The target was the carboxypeptidase regulatory-like domain-containing protein from Botrimarina hoheduenensis.

Target sequence: MRRSACLRFSSRCLVLGFLPVLAFSTGCGNGLARLEGQVSLDGEPLRAVDDIRGTVMFQPVGEGAIATAKVDESGRYTVNTGSKHGIMPGDYRVMVKAVRIIPPKDQYSMPSSSMITPAKFAKPDQSNLTVSVEPGSNEYDIAITAK

Starting minibinder sequence: DYEVLYEWKINTDGEDVYVRFIEEDGNLYANIYESDDEDAAPIAEYDVDGMSIDWDDPEDVLVIALFLVSMIPDGDATYQLLKN

A model of the two together, with the target as the first chain:
């Protein structure tokens, strides 16, 4: 009885060694960090509701891809690089632009947009916003003023 | 060898610029021009592969085009879709 149980136990242990490793060996990862945060204008969340559209842009100081994130209806953003979640670790210049999309009032009017955010925050050399993205998770809140 | 995905004519402060989104050899670019002449040189060129753009939504493309133009002229804009 006990010798048979040890033998059965040994056979079971030999079978257990294979399953979990193969399924997850593709975890070479894309090397991307998570970056998210809150955008506020004059102390209020920059909410992308109704006709308001907001975008945060991340321009690498060194080599790398420019990434963008849409501002959501709560005033938050989460960064993707192309179709992938996240952003390469590194130093970035940060820019912000929000507009209101204005439909034409009649057949003689062009569609237009009105800037909500000051123009300087859309320019890489004038925004004075920067972030250092580290591996793992990063929180970066953006507070701008329209004064 | 290359394909134009979108072209927007954008006017800010009375200045017309043309933003042309292209795909070339599997890469995505946005080029900005002060003229629609076929031989005009761009005044700015951007690799947009890293940008989050829904290419099936013209408004999403427009918002990016407006952002890129803001790096040059300031203010409110009018716009016209020339190609989709």
């Amino acid at each position: 009885m006990r010798r048979s149980a040890c033998l059965r136990f040994s056979s079971r242990c030999l079978v257990l060694g294979f399953l979990p490793v193969l399924a997850f060996s593709t975890g070479c990862g894309n090397g991307l960090a998570r970056l998210e945060g809150q955008v506020s204008l004059d102390g209020e969340p920059l909410r992308a509701v109704d006709d308001i559209r907001g975008t945060v842009m991340f321009q690498p100081v060194g080599e790398g891809a420019i990434a963008t994130a849409k501002v959501d209806e709560s005033g938050r953003y989460t960064v993707n690089t192309g179709s992938k979640h996240g952003i390469m670790p590194g130093d970035y210049r940060v820019m912000v632009k929000a507009v209101r999309i204005i439909p034409p009032k009649d057949q003689y009017s062009m569609p237009s947009s009105s800037m909500i955010t000051p123009a300087k925050f859309a320019k890489p050399d004038q925004s004075n916003l920067t972030v250092s993205v580290e591996p793992g998770s990063n929180e970066y809140d953006i507070a701008i003023t329209a004064k | 060898d290359y394909e134009v995905l979108y072209e927007w004519k954008i006017n800010t402060d009375g200045e017309d610029v043309y933003v042309r989104f292209i795909e070339e050899d599997g890469n995505l670019y946005a080029n900005i021009y002060e003229s629609d002449d076929e031989d005009a040189a761009p005044i700015a060129e951007y690799d947009v592969d890293g940008m989050s753009i829904d290419w099936d939504d013209p408004e999403d493309v427009l918002v990016i085009a407006l952002f890129l133009v803001s790096m040059i002229p300031d203010g409110d804009a009018t716009y016209q879709l020339l190609k989709n």

All structures and binding effects described here came from computation, and none was measured.

With D49N in place, the binder was predicted to bind about as well as the starting sequence. Both aspartate and asparagine only grazed target G82 from this loop position, so the charge seemed to matter little. Binder Q80 gained packing against target M110, but the starting sequence remained the parent sequence.

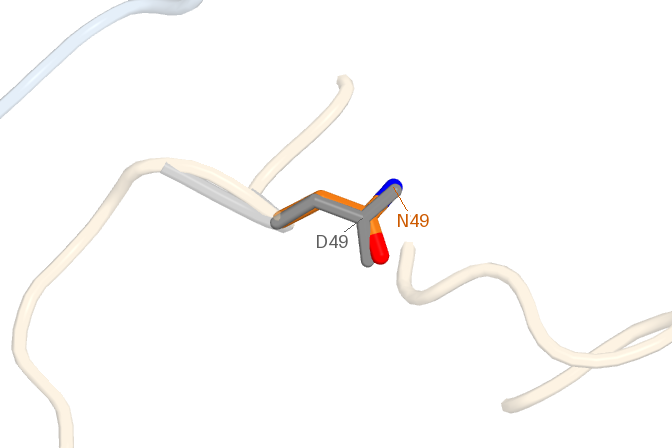
Binder mutation D49N, with the old side chain gray and the new one orange; target residues, blue in the close-ups, are too distant to be drawn here. These views use one predicted model apiece and draw its polar contacts as dashes; the text follows the consensus of the predictions, so the two can differ.

D49N+M51F+S52D+D60E likely made a tighter binder than the parent sequence. In the binder's loop, N49 still only grazed target G82, while F51 kept methionine's packing against target M57, I66 and T68 but lost the backbone hydrogen bond to I66. Binder D52 retained its backbone bond to target T68 and added packing and a hydrogen bond with target N80. In the first helix, the longer E60 preserved the salt bridge to target K70 and also packed against it. The added contacts may explain the gain, although no single mutation could be credited. This candidate became the parent sequence.

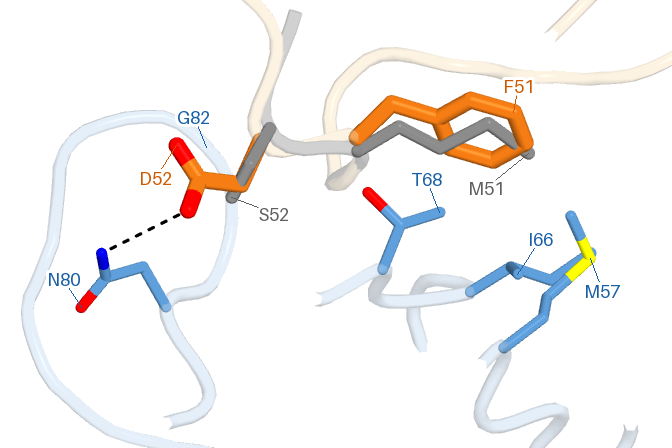
M51F and S52D, shown with target M57, I66, T68, N80 and G82.

Carrying L62K+F67Y+D74N+Y79H, the binder was probably far weaker than the parent sequence. No reliable pose was obtained, so only the former contacts could be examined. In the helix, binder L62 had brushed target I101, and binder F67 had packed against target T55, M57, M95, V96, K97 and A122. Binder D74 had contacted target A119 and formed a salt bridge with K123, while binder Y79 had lain against target P111 and S112. Added polarity at the packing positions could have been costly, but the four effects were inseparable.

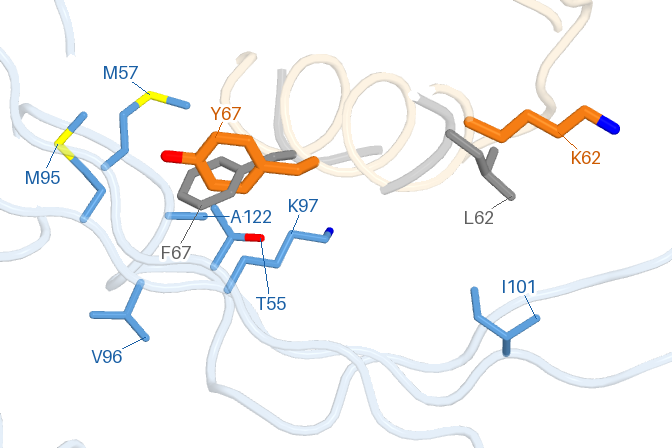
F67Y and L62K laid onto the earlier pose, with target T55, M57, M95, V96, K97, I101 and A122.

There was reason to expect that G50F weakened binding. This binder loop position kept its backbone hydrogen bond to target G82, and the new ring added packing against target A65 and T81. The contacts therefore did not explain the loss. One possibility is that the loop relied on backbone angles that glycine adopts more easily than other residues.

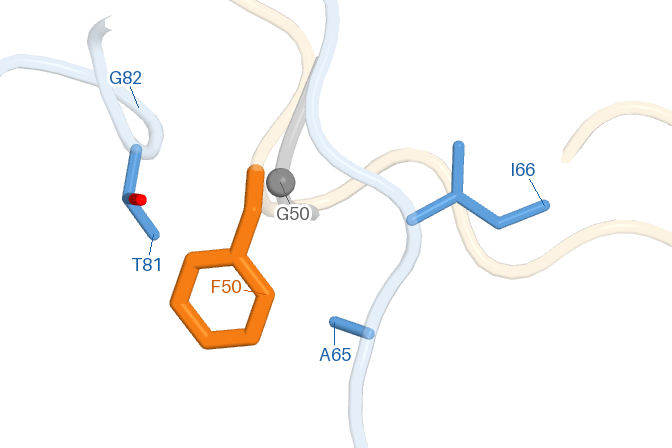
G50F beside target A65, I66, T81 and G82.

Between F67R and the parent sequence, predicted binding favored the parent by a wide margin. The binder's phenylalanine had covered a largely nonpolar target patch that included M57, M95 and V96, whereas the arginine candidate could not be placed with confidence. A charged side chain is costly to bury, and this one may also have been repelled by target K97.

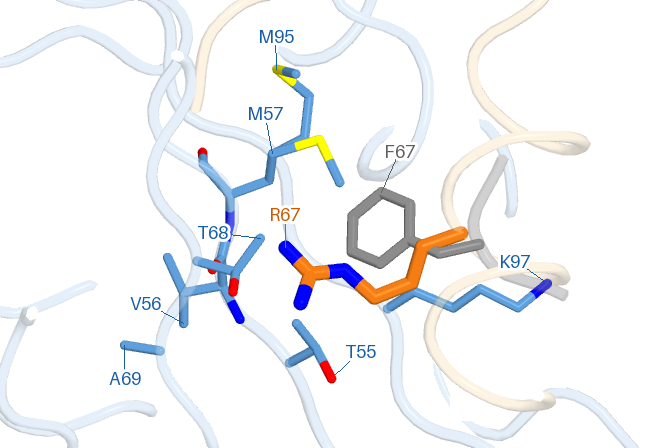
F67R laid onto the earlier pose, with target T55, V56, M57, T68, A69, M95 and K97.

For this binder, D74F was roughly neutral in predicted binding and was not retained. Phenylalanine kept the loop's packing against target A119 but could not form aspartate's salt bridge to target K123. That ion pair may have contributed little, as is common where water competes for the charges, or the ring may have compensated for it.

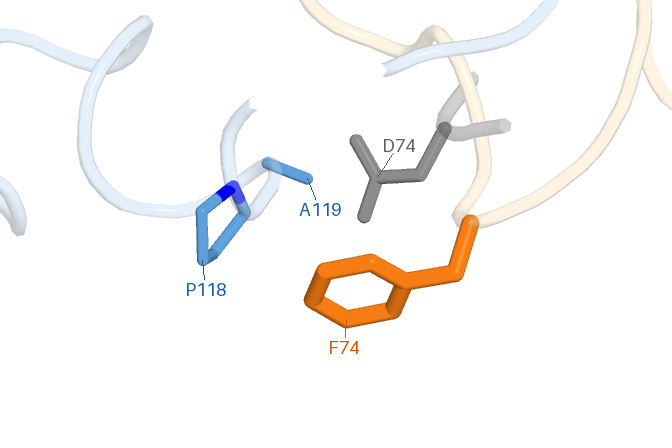
D74F with the old binder laid onto the new pose, near target P118 and A119.

With F51V+V63A+L68P+D76E in place, the binder plausibly bound far worse, and it had no dependable pose. In the parent sequence, F51 had packed against target M57, I66 and T68, and V63 against target R53. Binder L68 had scarcely reached target M57, while binder D76 had contacted target S114 and hydrogen-bonded to the M115 backbone. Two packing side chains became smaller, and proline, which lacks a backbone hydrogen-bond donor, entered the helix. Any of these changes could have contributed.

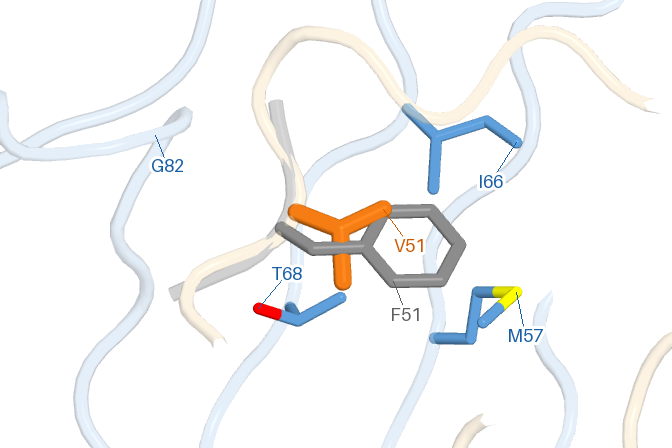
F51V with target M57, I66, T68 and G82.

G50A+D52L+M71F+D74T likely made a much looser binder than the parent sequence. Binder A50 kept the backbone bond to target G82. Binder L52 still bonded to target T68 through its backbone and packed against N80, but could not hydrogen-bond to N80 as aspartate had. At the helix's end, F71 kept the packing against target P124 and added M95, but lost a backbone bond to target K123. Binder T74 gave up the K123 salt bridge and firm A119 packing, leaving only glancing contacts. The extra aromatic packing apparently did not offset the combined changes.

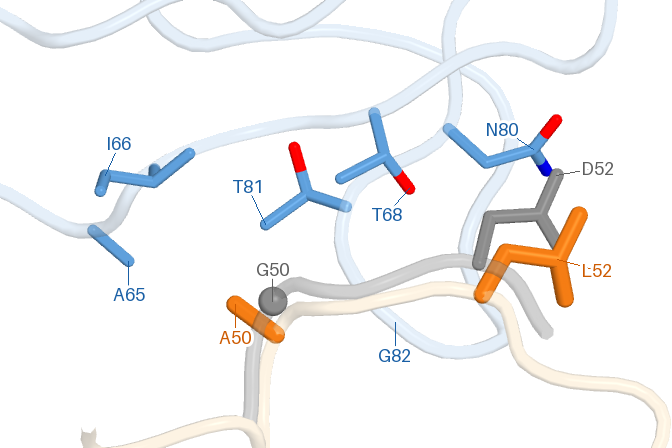
G50A and D52L with target A65, I66, T68, N80, T81 and G82.

Carrying F51T, the binder was probably weaker than the parent sequence. Threonine still packed against target I66 and T68 but no longer reached target M57, and binder E60 lost its packing against target K70. New contacts from binder D47 and V48 to target A65 and I66 did not make up the difference. Both methionine and phenylalanine had reached M57, suggesting that this loop position needed a large hydrophobic side chain.

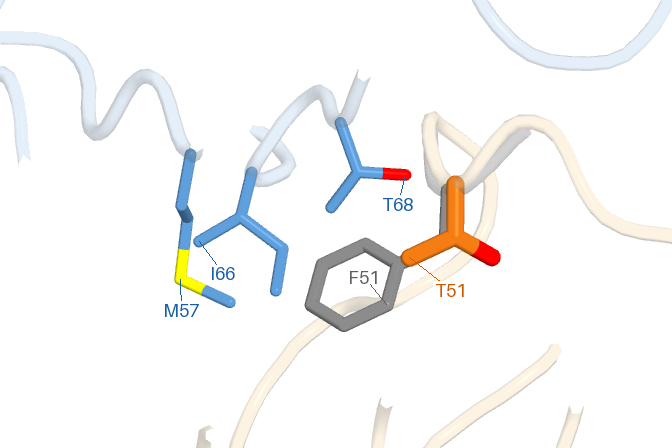
F51T with target M57, I66 and T68.

E60I was expected to make binding weaker. Isoleucine still packed against target K70, but the salt bridge disappeared, and new packing between binder L66 and target K97 did not rescue the candidate. Since both aspartate and glutamate had paired with K70, the negative charge appeared to be the useful feature at this helix position.

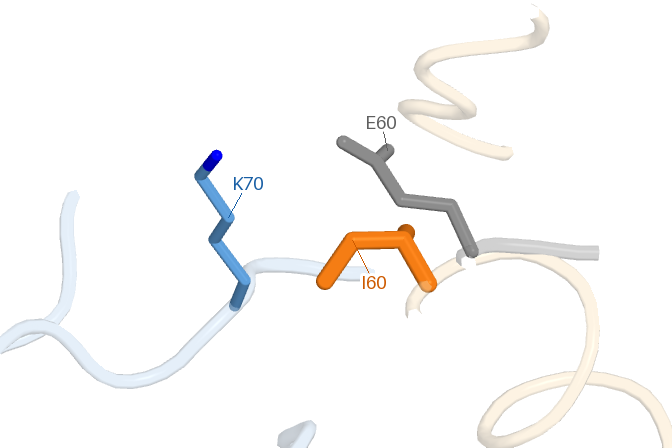
E60I next to target K70.

In predicted binding, L66I held the advantage over the parent sequence. Leucine at this helix position had only skimmed target K97, I101 and S113, whereas isoleucine packed against K97. Its branch near the backbone may have fitted better against the lysine's hydrocarbon stem. The contacts were an incomplete explanation, because binder D74 and D76 lost their packing against target A119 and S114, and binder A77 lost its backbone bond to target S113. L66I was carried into the new parent sequence.

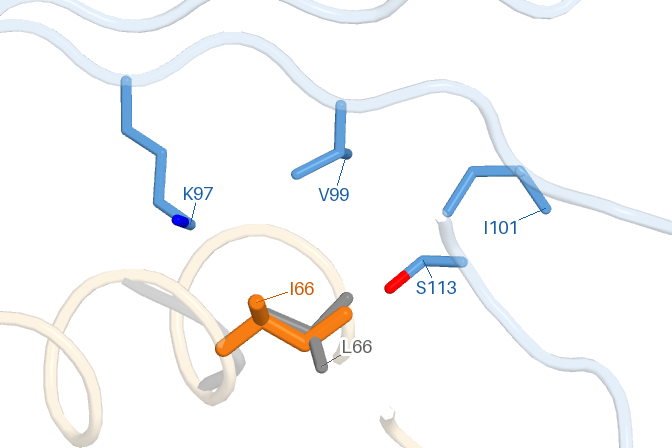
L66I with target K97, V99, I101 and S113.

For this binder, L62K was predicted to hinder binding severely, and no convincing pose emerged. Binder L62 had made only marginal contact with target P111, which could not account for so large a loss. The leucine may have supported the binder's own fold, or a positive charge may have been unwelcome near this basic target surface. The result suggested that L62K could have been enough to undermine the earlier combination containing it.

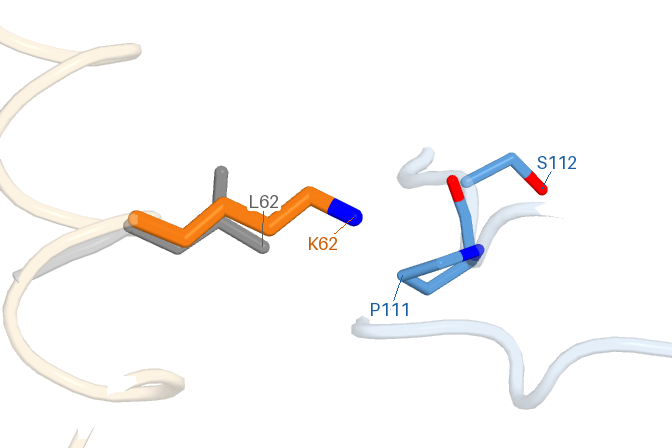
L62K laid onto the earlier pose, near target P111 and S112.

With M71Q in place, the binder plausibly bound about the same, and the parent sequence was kept. Glutamine preserved methionine's packing against target P124 and added a hydrogen bond to the target A122 backbone. Binder I64 also gained packing against target T68, while binder D74 gained a salt bridge to target K97 and packing against M115. The cost of removing water from polar groups may have cancelled these gains.

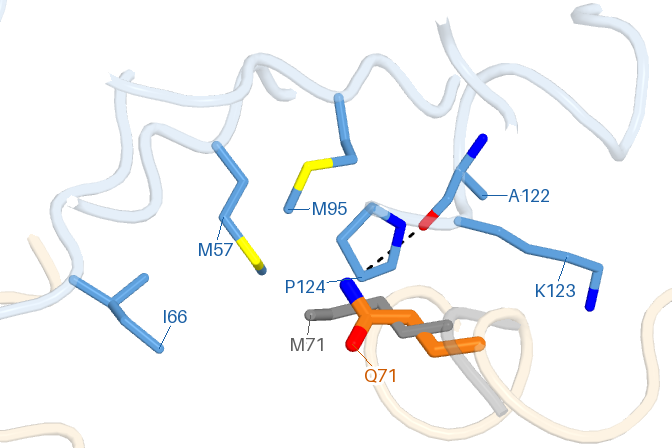
M71Q with target M57, I66, M95, A122, K123 and P124.

F67V likely loosened binding relative to the parent sequence. Valine retained contact with target T55, M57 and K97 but fell short of M95, V96 and A122, and binder F51 also lost its packing against target M57. A small hydrophobic residue thus preserved a pose where arginine had not, but seemed to leave the site underfilled.

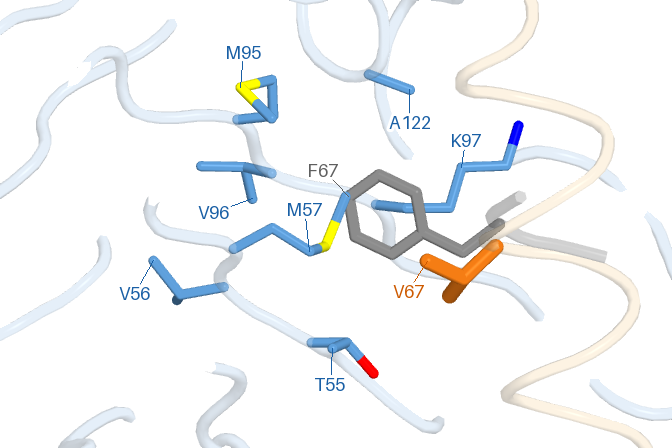
F67V with target T55, V56, M57, M95, V96, K97 and A122.

Carrying P73Y, the binder was probably far stronger than the parent sequence. Proline, in the loop after the helix, had only brushed target K123. Binder Y73 formed a backbone hydrogen bond with that residue, while the one from binder I72 was lost. Binder D74 regained its A119 packing and K123 salt bridge on the target, and binder D76 again packed against target S114. The tyrosine ring had no evident packing partner on the target, so the gain may have come from releasing proline's constraint and letting the loop settle. This candidate became the parent sequence.

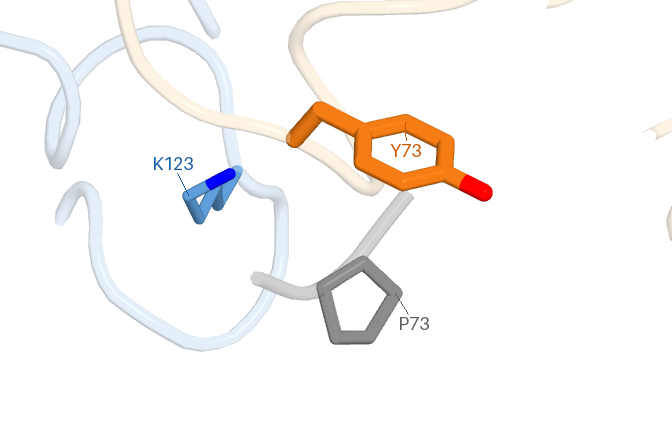
P73Y with the old binder laid onto the new pose, beside target K123.

There was reason to expect that Y29Q+E59Y+S70D+I72V made binding much weaker. Binder position 29, in a strand, had no stable target contact with either residue, and position 72 only grazed target K123 in both forms. Binder Y59 exchanged the salt bridge to target R53 for packing against target I101 and P111. Binder D70 kept its backbone bond to target K123 but replaced serine's hydrogen bond and packing at target K97 with a salt bridge. Although binder D57 took up target R53 and other contacts appeared, binder D74 and D76 lost their hold on target A119, S114 and M115. That loosened loop may have mattered, but no individual mutation could be blamed.

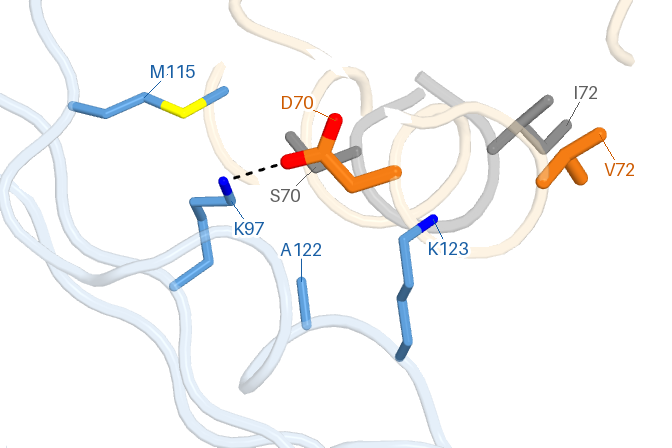
S70D and I72V with target K97, M115, A122 and K123.

When F67I was compared with the parent sequence, predicted binding favored the parent. Isoleucine packed only against target T55 and K97, abandoning M57, M95, V96 and A122. As with valine, hydrophobicity alone seemed insufficient, and the site appeared to need the reach and flat face of phenylalanine.

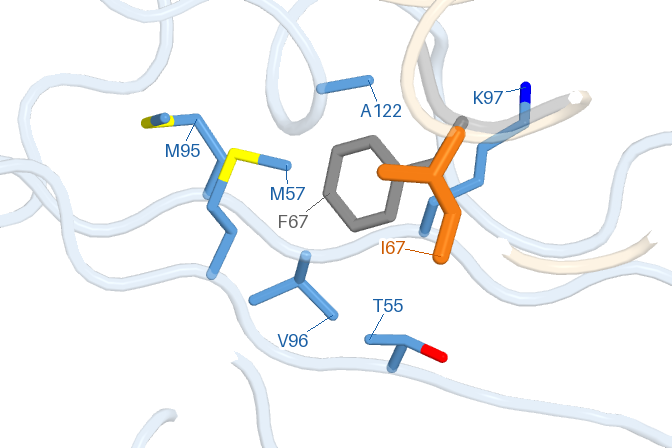
F67I with target T55, M57, M95, V96, K97 and A122.

The best design overall carried D49N+M51F+S52D+D60E+L66I+P73Y. It was predicted to bind far better than the starting sequence, with a confidently modelled interface.

Final sequence: DYEVLYEWKINTDGEDVYVRFIEEDGNLYANIYESDDEDAAPIAEYDVNGFDIDWDDPEEVLVIAIFLVSMIYDGDATYQLLKN

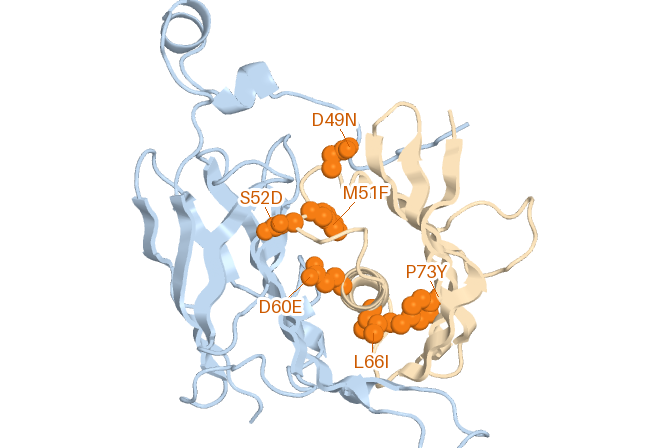
The final complex, with the target pale blue, the binder pale orange and the side chains that differ from the start as orange spheres.

The predictions favored an interface centered on phenylalanine at binder position 67, covering the target patch around M57 and M95, with a large hydrophobic residue at position 51 against target M57, I66 and T68. Around this center they favored an acidic residue at binder position 60 for target K70, isoleucine at 66 near target K97, and tyrosine over proline at 73. Binder D52 and E59 supplied polar partners for target N80 and R53, although neither was tested alone. Backbone hydrogen bonds secured the edges, from binder G50 to target G82 and from binder A77 and Y79 to target S113 and P111.

Binder positions 49, 71 and 74 each tolerated a substitution with little predicted change. The predictions argued against smaller or positively charged residues at 67, a small polar residue at 51, loss of the charge at 60, lysine at 62 and a bulky replacement for G50, even where such a mutation brought new contacts.